The starting design is an antibody Fv against a bacterial DUF2283 domain-containing protein, and it sits across the target's strands and neighboring loops.

Target: MTPTVKYRSEDNAAYIRLSQQKIVDSAEVAPDVVFDYDAEGRIVGIELLDARRQLSPELLVEAA

Starting design: VH: EVQLVQSGAEVKKPGESLKISCKGSGYDFNKHTIGWVRQMPGKGLEWMGIIGLLGNYIRYSPSFQGQVTISADKSITTAYLQWSSLKASDTAMYYCARLWYDGDFPSYDLWGQGTLVTVSS VL: DIVMTQTPLSSPVTLGQPASISCRSSQSLLHILGFTDLSWLQQRPGQPPRLLIYEVSNRFSGVPDRFSGSGAGTDFTLKISRVEAEDVGVYYCMQTHRSPWTFGGGTKVEIK

Computed backbone of the complex, before any changes:
């Protein structure tokens, strides 16, 4: 699948979805950066908390 | 019938090794994740870790990392929990459970009957 | 680690009366995809746990409608509208939001 980015302005959080597999584990790998993993250990998605600090304004406008 | 059947109760001494088993039947075992949960006598539930069988992904709770080994044999649809050197504080009931999903939401829908491990001098 | 705090520790209840169990998490369980990572388990005496409620309020297959779950964010409640003898046991909330997955300390429901 093509990766997608979704931004929730109300929560100041963004999600980069990389696959349709089920999440079996979620771990914070750096402050405000969470990787969601599938049963094979591959990244399903990336949760970006405090997204305005971490992503360009141009991306956030398009992802909203 | 869809079930998880665990190996029988164990009575051991400190320092001995132990490997207990959890056999799944009646469903596609290799497409699921198995979790292990400890319950000390008279206490609550503690998550020990998981094994995702599609790619043999293993995640331990930090409290159990280095204390136990989680593994599986896909050819006989069996997950394992093992200790290289038991302690008296390992005395507990141990459950295996299957991770189930409704959409993206995980939960433990199927539980084994439990394996009582008693470690005493 | 996400700490899950249950109250009360023990809930003696007269048959046919309601019971209410509270669970609080040390941080929000709301996933960015919109689901809330909170489940409830029942453990009857001498039995393994079983799933009652998933994603805050959804009854698992075979669970009677006298069980209901509610809440959001960090505050969650399990209610039994009319307690029956078979409802005796220990109830646990569980979060699956962040590794390690953690349980509440349990609430013992018993008939007085």
């Amino acid at each position: 699948m093509t990766p997608t980015v979704k931004y929730r302005s109300e929560d100041n959080a963004a999600y980069i979805r990389l696959s349709q597999q089920k999440i079996v584990d979620s771990a914070e790998v750096a402050p405000d950066v969470v990787f969601d993993y599938d049963a094979e250990g591959r990244i399903v998605g990336i949760e970006l908390l405090d997204a305005r600090r971490q992503l360009s304004p141009e991306l956030l406008v398009e992802a909203a | 019938e869809v079930q998880l059947v665990q190996s029988g109760a164990e009575v051991k001494k400190p320092g001995e090794s132990l490997k207990i088993s959890c056999k799944g039947s009646g469903y596609d075992f290799n497409k699921h994740t198995i979790g292990w949960v400890r319950q000390m006598p008279g206490k609550g539930l503690e998550w020990m870790g998981i094994i995702g069988l599609l790619g043999n992904y293993i995640r331990y709770s930090p409290s159990f990392q280095g204390q136990v080994t989680i593994s599986a044999d896909k050819s006989i649809t069996t997950a394992y929990l093992q200790w290289s050197s038991l302690k008296a504080s390992d005395t507990a009931m141990y459950y295996c459970a299957r991770l189930w999903y409704d959409g993206d939401f995980p939960s433990y829908d199927l539980w084994g009957q439990g394996t009582l491990v008693t470690v005493s001098s | 680690d996400i700490v899950m705090t249950q109250t009360p520790l023990s809930s003696p209840v007269t048959l046919g009366q309601p019971a209410s169990i509270s669970c609080r998490s040390s941080q929000s369980l709301l996933h960015i995809l919109g689901f809330t990572d909170l489940s409830w388990l029942q453990q009857r005496p001498g039995q393994p746990p079983r799933l009652l409620i998933y994603e805050v309020s959804n009854r698992f297959s075979g669970v009677p409608d006298r069980f209901s779950g509610s809440g959001a964010g960090t505050d969650f409640t399990l209610k039994i509208s009319r307690v029956e003898a078979e409802d005796v046991g220990v109830y646990y909330c569980m979060q699956t939001h962040r590794s390690p997955w953690t349980f509440g300390g349990g609430t013992k429901v018993e008939i007085k």

H: and L: mark the binder's heavy and light chains, and unprefixed residues belong to the target. Numbering is sequential along each chain. All structures and outcomes here are computed predictions about the interface, not measurements.

CDR-H2 meets Asp25 through H:Tyr57 and H:Arg59 and lies against the Ala39 to Gly41 loop, while CDR-H3 reaches Arg17 and Lys22 to Val24. CDR-L1 covers Ala13 to Tyr15, with L:His31 hydrogen bonding to Asp36 and Glu47. In CDR-L3, L:Arg98 forms a salt bridge with Glu47, and L:Ser99 pairs its backbone with that of Ser26.

## Step 1: H:Gly103 and H:Pro106

Changing H:Gly103 to Asp and H:Pro106 to Leu is computed to be favorable. H:Asp103 keeps the glycine's backbone hydrogen bond to Lys22. The proline has no stable contact, whereas leucine rests against Ile23 and Val24. H:Ile50 also gains contact with Asp25, though H:Tyr57 leaves Val24 and H:Tyr101 leaves Ile23. Covering a hydrophobic patch is a plausible benefit, but the edits are not tested separately. Both enter the working design.

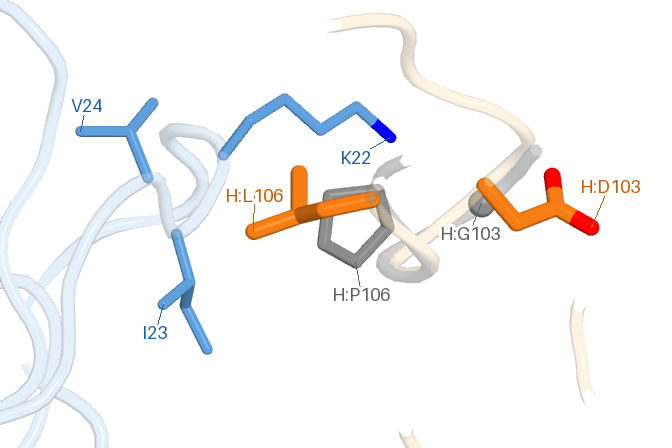
H:Pro106 to Leu and H:Gly103 to Asp near Lys22, Ile23 and Val24, with old side chains gray, new ones orange and target residues blue. Throughout, dashed lines are the polar contacts of just the one model drawn; the text counts only contacts that most of the models share.

## Step 2: H:Tyr57 and L:His31

With H:Tyr57 to Met and L:His31 to Asn, the design is far less likely to bind, by the model. Methionine lies along Ala39 to Gly41 but cannot replace the tyrosine's hydrogen bond to Asp25. The shorter asparagine loses the histidine's bonds to Asp36 and Glu47 and its packing against Tyr15. Both edits remove partners for target carboxylates, so either could be costly. Neither is kept.

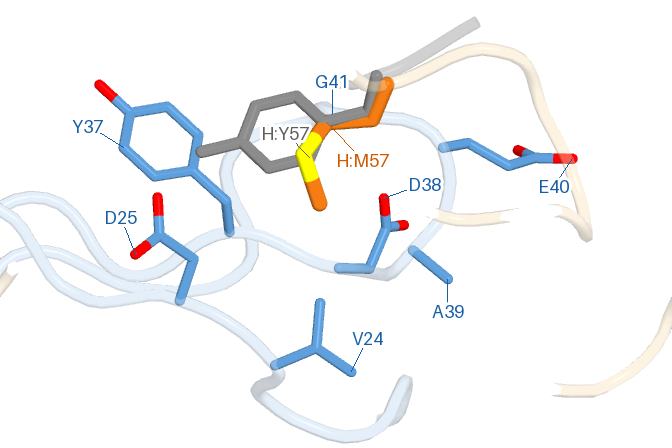
H:Tyr57 to Met beside Asp25 and the Tyr37 to Gly41 stretch.

## Step 3: L:Leu33 and L:Ser99

The pairing of L:Leu33 to Phe with L:Ser99 to Ile is computed to be strongly unfavorable. In the working design, the leucine touches Tyr15 and the serine makes its backbone bond with Ser26. The variant cannot be placed reliably on the target, so there are no new contacts to explain the result. Both edits are dropped.

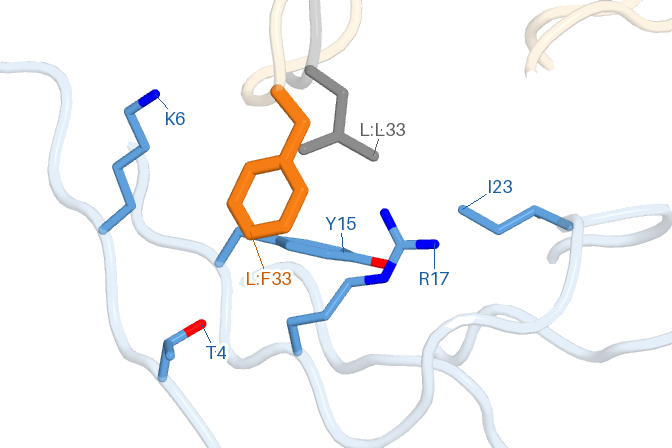
L:Leu33 to Phe with Tyr15, Arg17 and Ile23.

## Step 4: H:Arg59 and L:Leu33

Editing H:Arg59 to Ser and L:Leu33 to Tyr makes binding much less likely, by the model. Serine hydrogen bonds to Asp25 but gives up the salt bridge. Tyrosine reaches beyond Tyr15 to Arg17 and Ile23 and adds hydrogen bonds, while nearby L:His31 loses its bond to Asp36. The added contacts apparently do not repay the lost ones, and the working design stands.

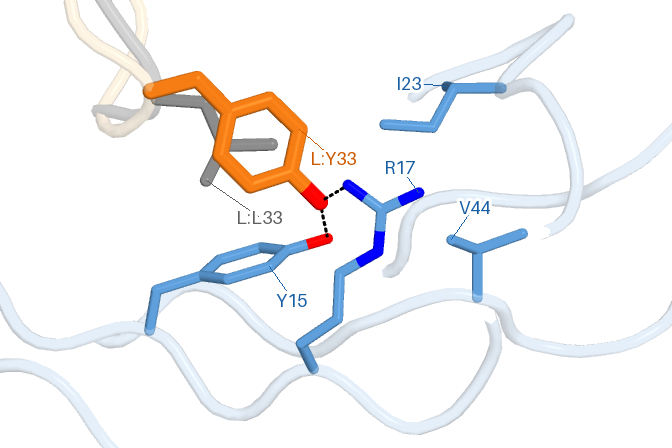
L:Leu33 to Tyr among Tyr15, Arg17, Ile23 and Val44.

## Step 5: H:Ser107

H:Ser107 to Ala is computed to be favorable. Neither side chain has a lasting contact with the target, but L:Phe35 now packs against Ile23. The effect is probably indirect, perhaps through how the loops settle once the hydroxyl is gone. The alanine joins the working design.

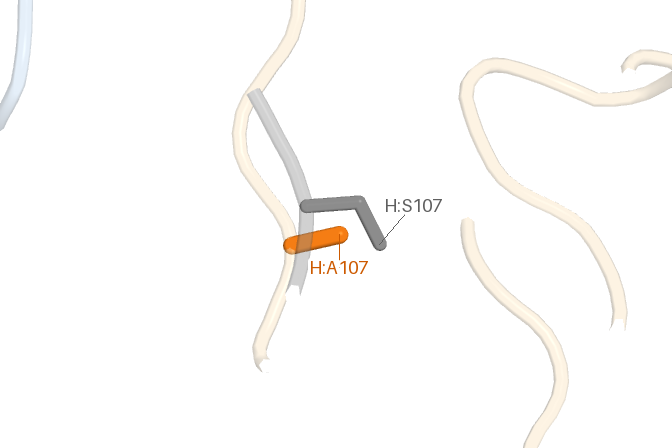
H:Ser107 to Ala, with no target residue close enough to show.

## Step 6: L:Leu33

On its own, L:Leu33 to Phe is computed to be highly unfavorable. The ring keeps the leucine's contact with Tyr15 and adds Arg17, but L:His31 comes off Tyr15 and L:Phe35 comes off Ile23. An aromatic here seems to disturb its neighbors, which may also contribute to steps 3 and 4. Leucine stays.

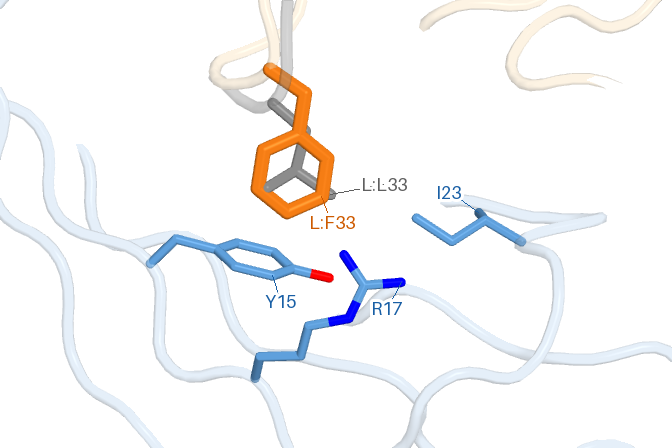
L:Leu33 to Phe next to Tyr15, Arg17 and Ile23.

## Step 7: H:Ile50 and H:Leu54

A variant with H:Ile50 to Asp and H:Leu54 to Tyr is far less likely to bind, by the model. Isoleucine packs against Asp25, and its replacement loses that contact, plausibly because the two carboxylates repel. Tyrosine retains the leucine's contact with Glu40 but not with Ala39. The cost cannot be divided between the edits, and both are discarded.

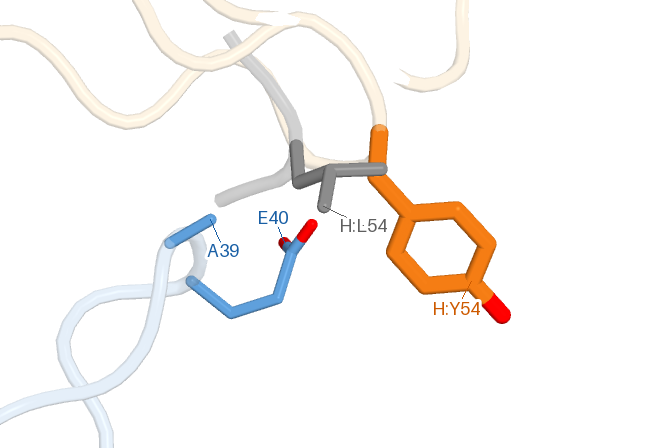
H:Leu54 to Tyr beside Ala39 and Glu40.

## Step 8: H:Asp103

H:Asp103 to Glu is computed to be about neutral. Both residues only graze Lys22, so lengthening the side chain at the same charge seems to offer nothing new. The working design keeps aspartate.

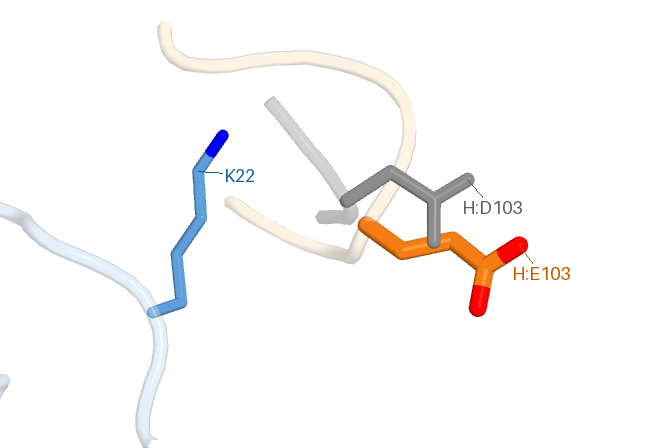
H:Asp103 to Glu near Lys22.

## Step 9: H:Asp103 and L:Trp101

Changing H:Asp103 to Gly and L:Trp101 to Pro leaves the design about as likely to bind, by the model. Glycine makes a backbone hydrogen bond to Lys22, and proline loses the tryptophan's faint contact with Val24 and Asp25. Neither replaced side chain appears to contribute much, although opposing effects could cancel. The edits are not carried forward.

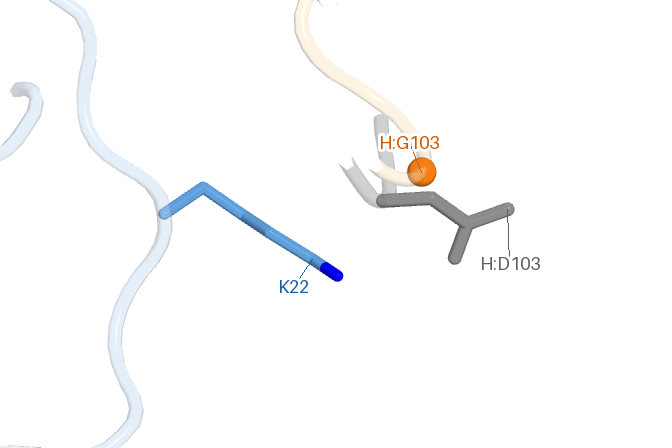
H:Asp103 to Gly alongside Lys22.

## Step 10: H:Gly55 and L:Trp101

Together, H:Gly55 to Glu and L:Trp101 to Phe are computed to make little difference. Where glycine only brushes the target loop, glutamate forms a salt bridge with Arg42 but also sits close to Glu40, so attraction and repulsion may offset each other. Phenylalanine skims Val24 and Asp25 much as tryptophan does. The working design is unchanged.

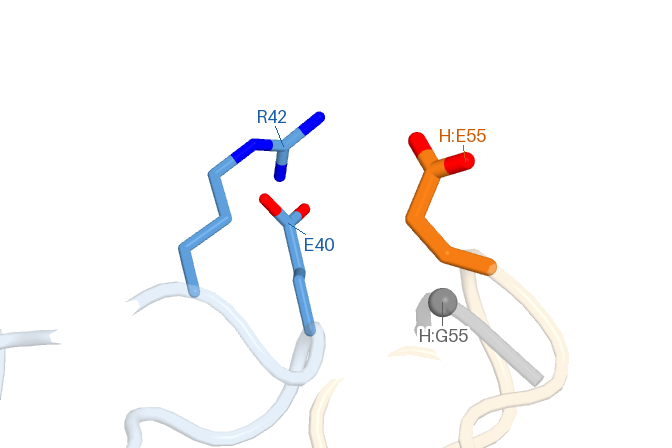
H:Gly55 to Glu with Glu40 and Arg42.

## Step 11: H:Asp103 and L:Ile32

The combination of H:Asp103 to Trp and L:Ile32 to Glu is computed to be strongly unfavorable. Tryptophan makes fuller contact with Lys22. Glutamate keeps the backbone bond to Arg8 and the contact with Tyr15, but loses the isoleucine's packing against Arg8, Ala13 and Ala14 and brings a negative charge near Asp11. That mismatch is a likely cause, though not isolated here. Neither edit is retained.

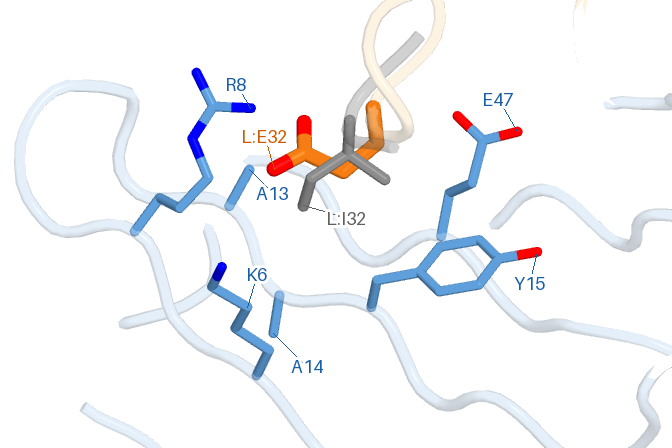
L:Ile32 to Glu among Arg8, Ala13, Ala14, Tyr15 and Glu47.

## Step 12: H:Leu106 and L:Phe35

With H:Leu106 to Pro and L:Phe35 to His, binding is less likely, by the model. Leucine covers Val24 and phenylalanine covers Ile23, and neither replacement holds a contact. Uncovering these adjacent hydrophobic residues probably explains the decline, and the pair is set aside.

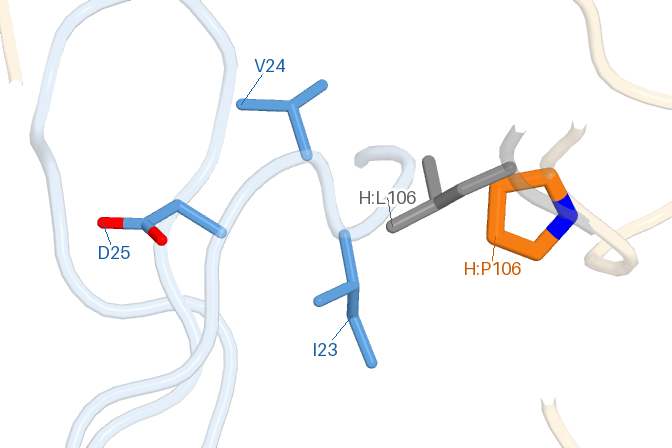
H:Leu106 to Pro near Ile23, Val24 and Asp25.

## Step 13: H:Tyr57 and L:Arg98

Editing H:Tyr57 to Phe and L:Arg98 to Lys is computed to be very unfavorable. Without its hydroxyl, the ring loses the hydrogen bond to Asp25 and packs only against Gly41. Lysine preserves the arginine's contact with Val34 and salt bridge with Glu47. The contacts point toward the missing hydroxyl, in line with step 2, but a cost from lysine cannot be excluded. Both are dropped.

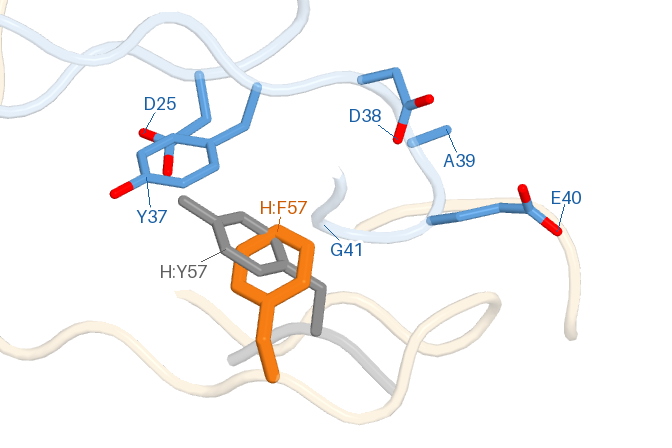
H:Tyr57 to Phe with Asp25, Glu40 and Gly41.

## Step 14: L:Ile32

L:Ile32 to Asp leaves the design far less likely to bind, by the model. Isoleucine lies against Arg8 and Ala13 to Tyr15, while the variant has no dependable placement from which to read contacts. Taken with step 11, this suggests that an acid suits this largely nonpolar contact poorly. Isoleucine remains.

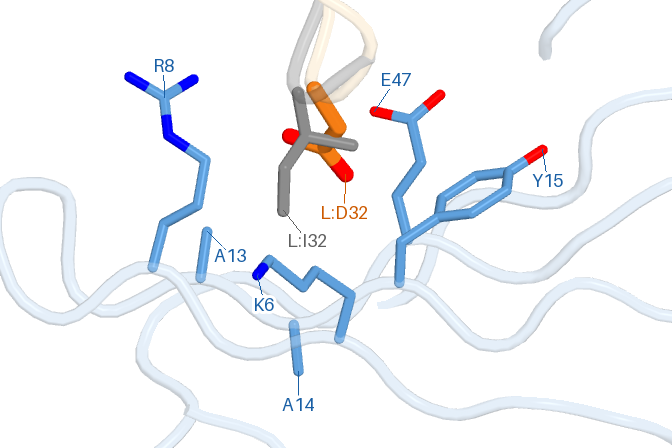
L:Ile32 to Asp, laid onto the working design's pose, near Arg8, Ala13, Ala14 and Tyr15.

## Step 15: H:Leu106 and L:His97

H:Leu106 to Ala with L:His97 to Phe is computed to be unfavorable by a wide margin. Alanine loses the leucine's contact with Val24, and H:Leu54 slips off Ala39. Phenylalanine, like the histidine, hardly meets Ser26. Lost cover on Val24 fits step 12, though it may not explain the larger drop here. Neither edit is kept.

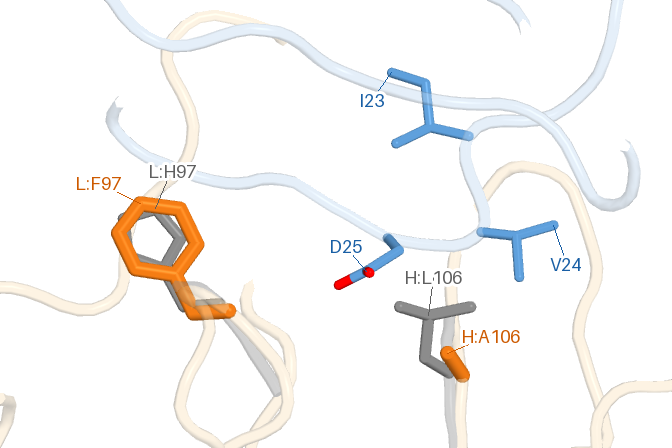
H:Leu106 to Ala and L:His97 to Phe with Ile23, Val24 and Asp25.

## Step 16: L:Thr96 and L:Trp101

With L:Thr96 to Ser and L:Trp101 to Arg, the design is more likely to bind, by the model. Neither threonine nor serine engages the target. Arginine replaces the tryptophan's glancing contact with a salt bridge to Asp25 and a hydrogen bond to the Val24 backbone. These bonds are a plausible source of the gain, although serine could act indirectly. Both edits are carried forward.

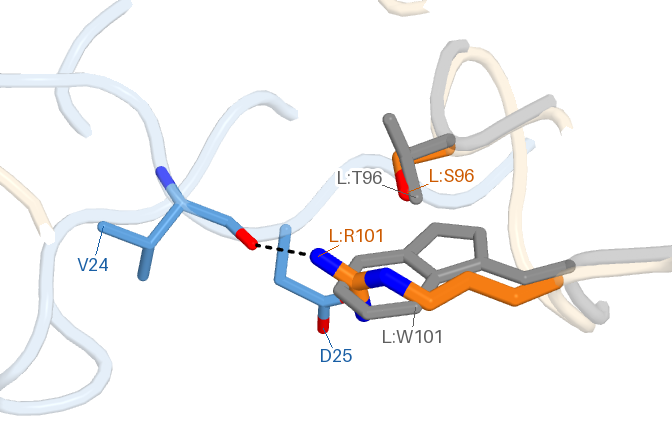
L:Trp101 to Arg and L:Thr96 to Ser with Val24 and Asp25.

## The resulting design and the target's preferences

The best design overall comes from step 16 and is far more likely to bind than the start, by the model. It carries H:Gly103 to Asp, H:Pro106 to Leu, H:Ser107 to Ala, L:Thr96 to Ser and L:Trp101 to Arg, and its interface is predicted with confidence.

Final design: VH: EVQLVQSGAEVKKPGESLKISCKGSGYDFNKHTIGWVRQMPGKGLEWMGIIGLLGNYIRYSPSFQGQVTISADKSITTAYLQWSSLKASDTAMYYCARLWYDDDFLAYDLWGQGTLVTVSS VL: DIVMTQTPLSSPVTLGQPASISCRSSQSLLHILGFTDLSWLQQRPGQPPRLLIYEVSNRFSGVPDRFSGSGAGTDFTLKISRVEAEDVGVYYCMQSHRSPRTFGGGTKVEIK

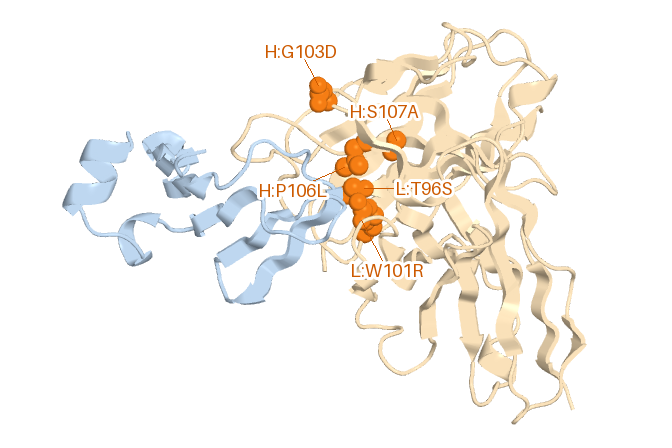
The whole final complex, with the target pale blue, the binder pale orange and side chains that differ from the start as orange spheres.

The predictions favor positive charges and hydrogen bond donors facing the target's acids: H:Tyr57, H:Arg59 and L:Arg101 around Asp25, L:His31 at Asp36 and Glu47, and L:Arg98 at Glu47. They also favor well-fitted hydrophobic side chains, with H:Leu106 on Val24, L:Phe35 on Ile23, L:Ile32 across Ala13 to Tyr15, and L:Leu33 on Tyr15. Away from direct contact, H:Ala107 is preferred to serine, while the position of H:Asp103 appears to tolerate glutamate or glycine.

The clearest things to avoid, each supported by a single edit, are phenylalanine in place of L:Leu33 and aspartate in place of L:Ile32. With less certainty, since the edits come in pairs, the predictions also argue against uncovering Val24, placing an acid beside Asp25, or removing the tyrosine hydroxyl or arginine charge with which CDR-H2 meets that aspartate.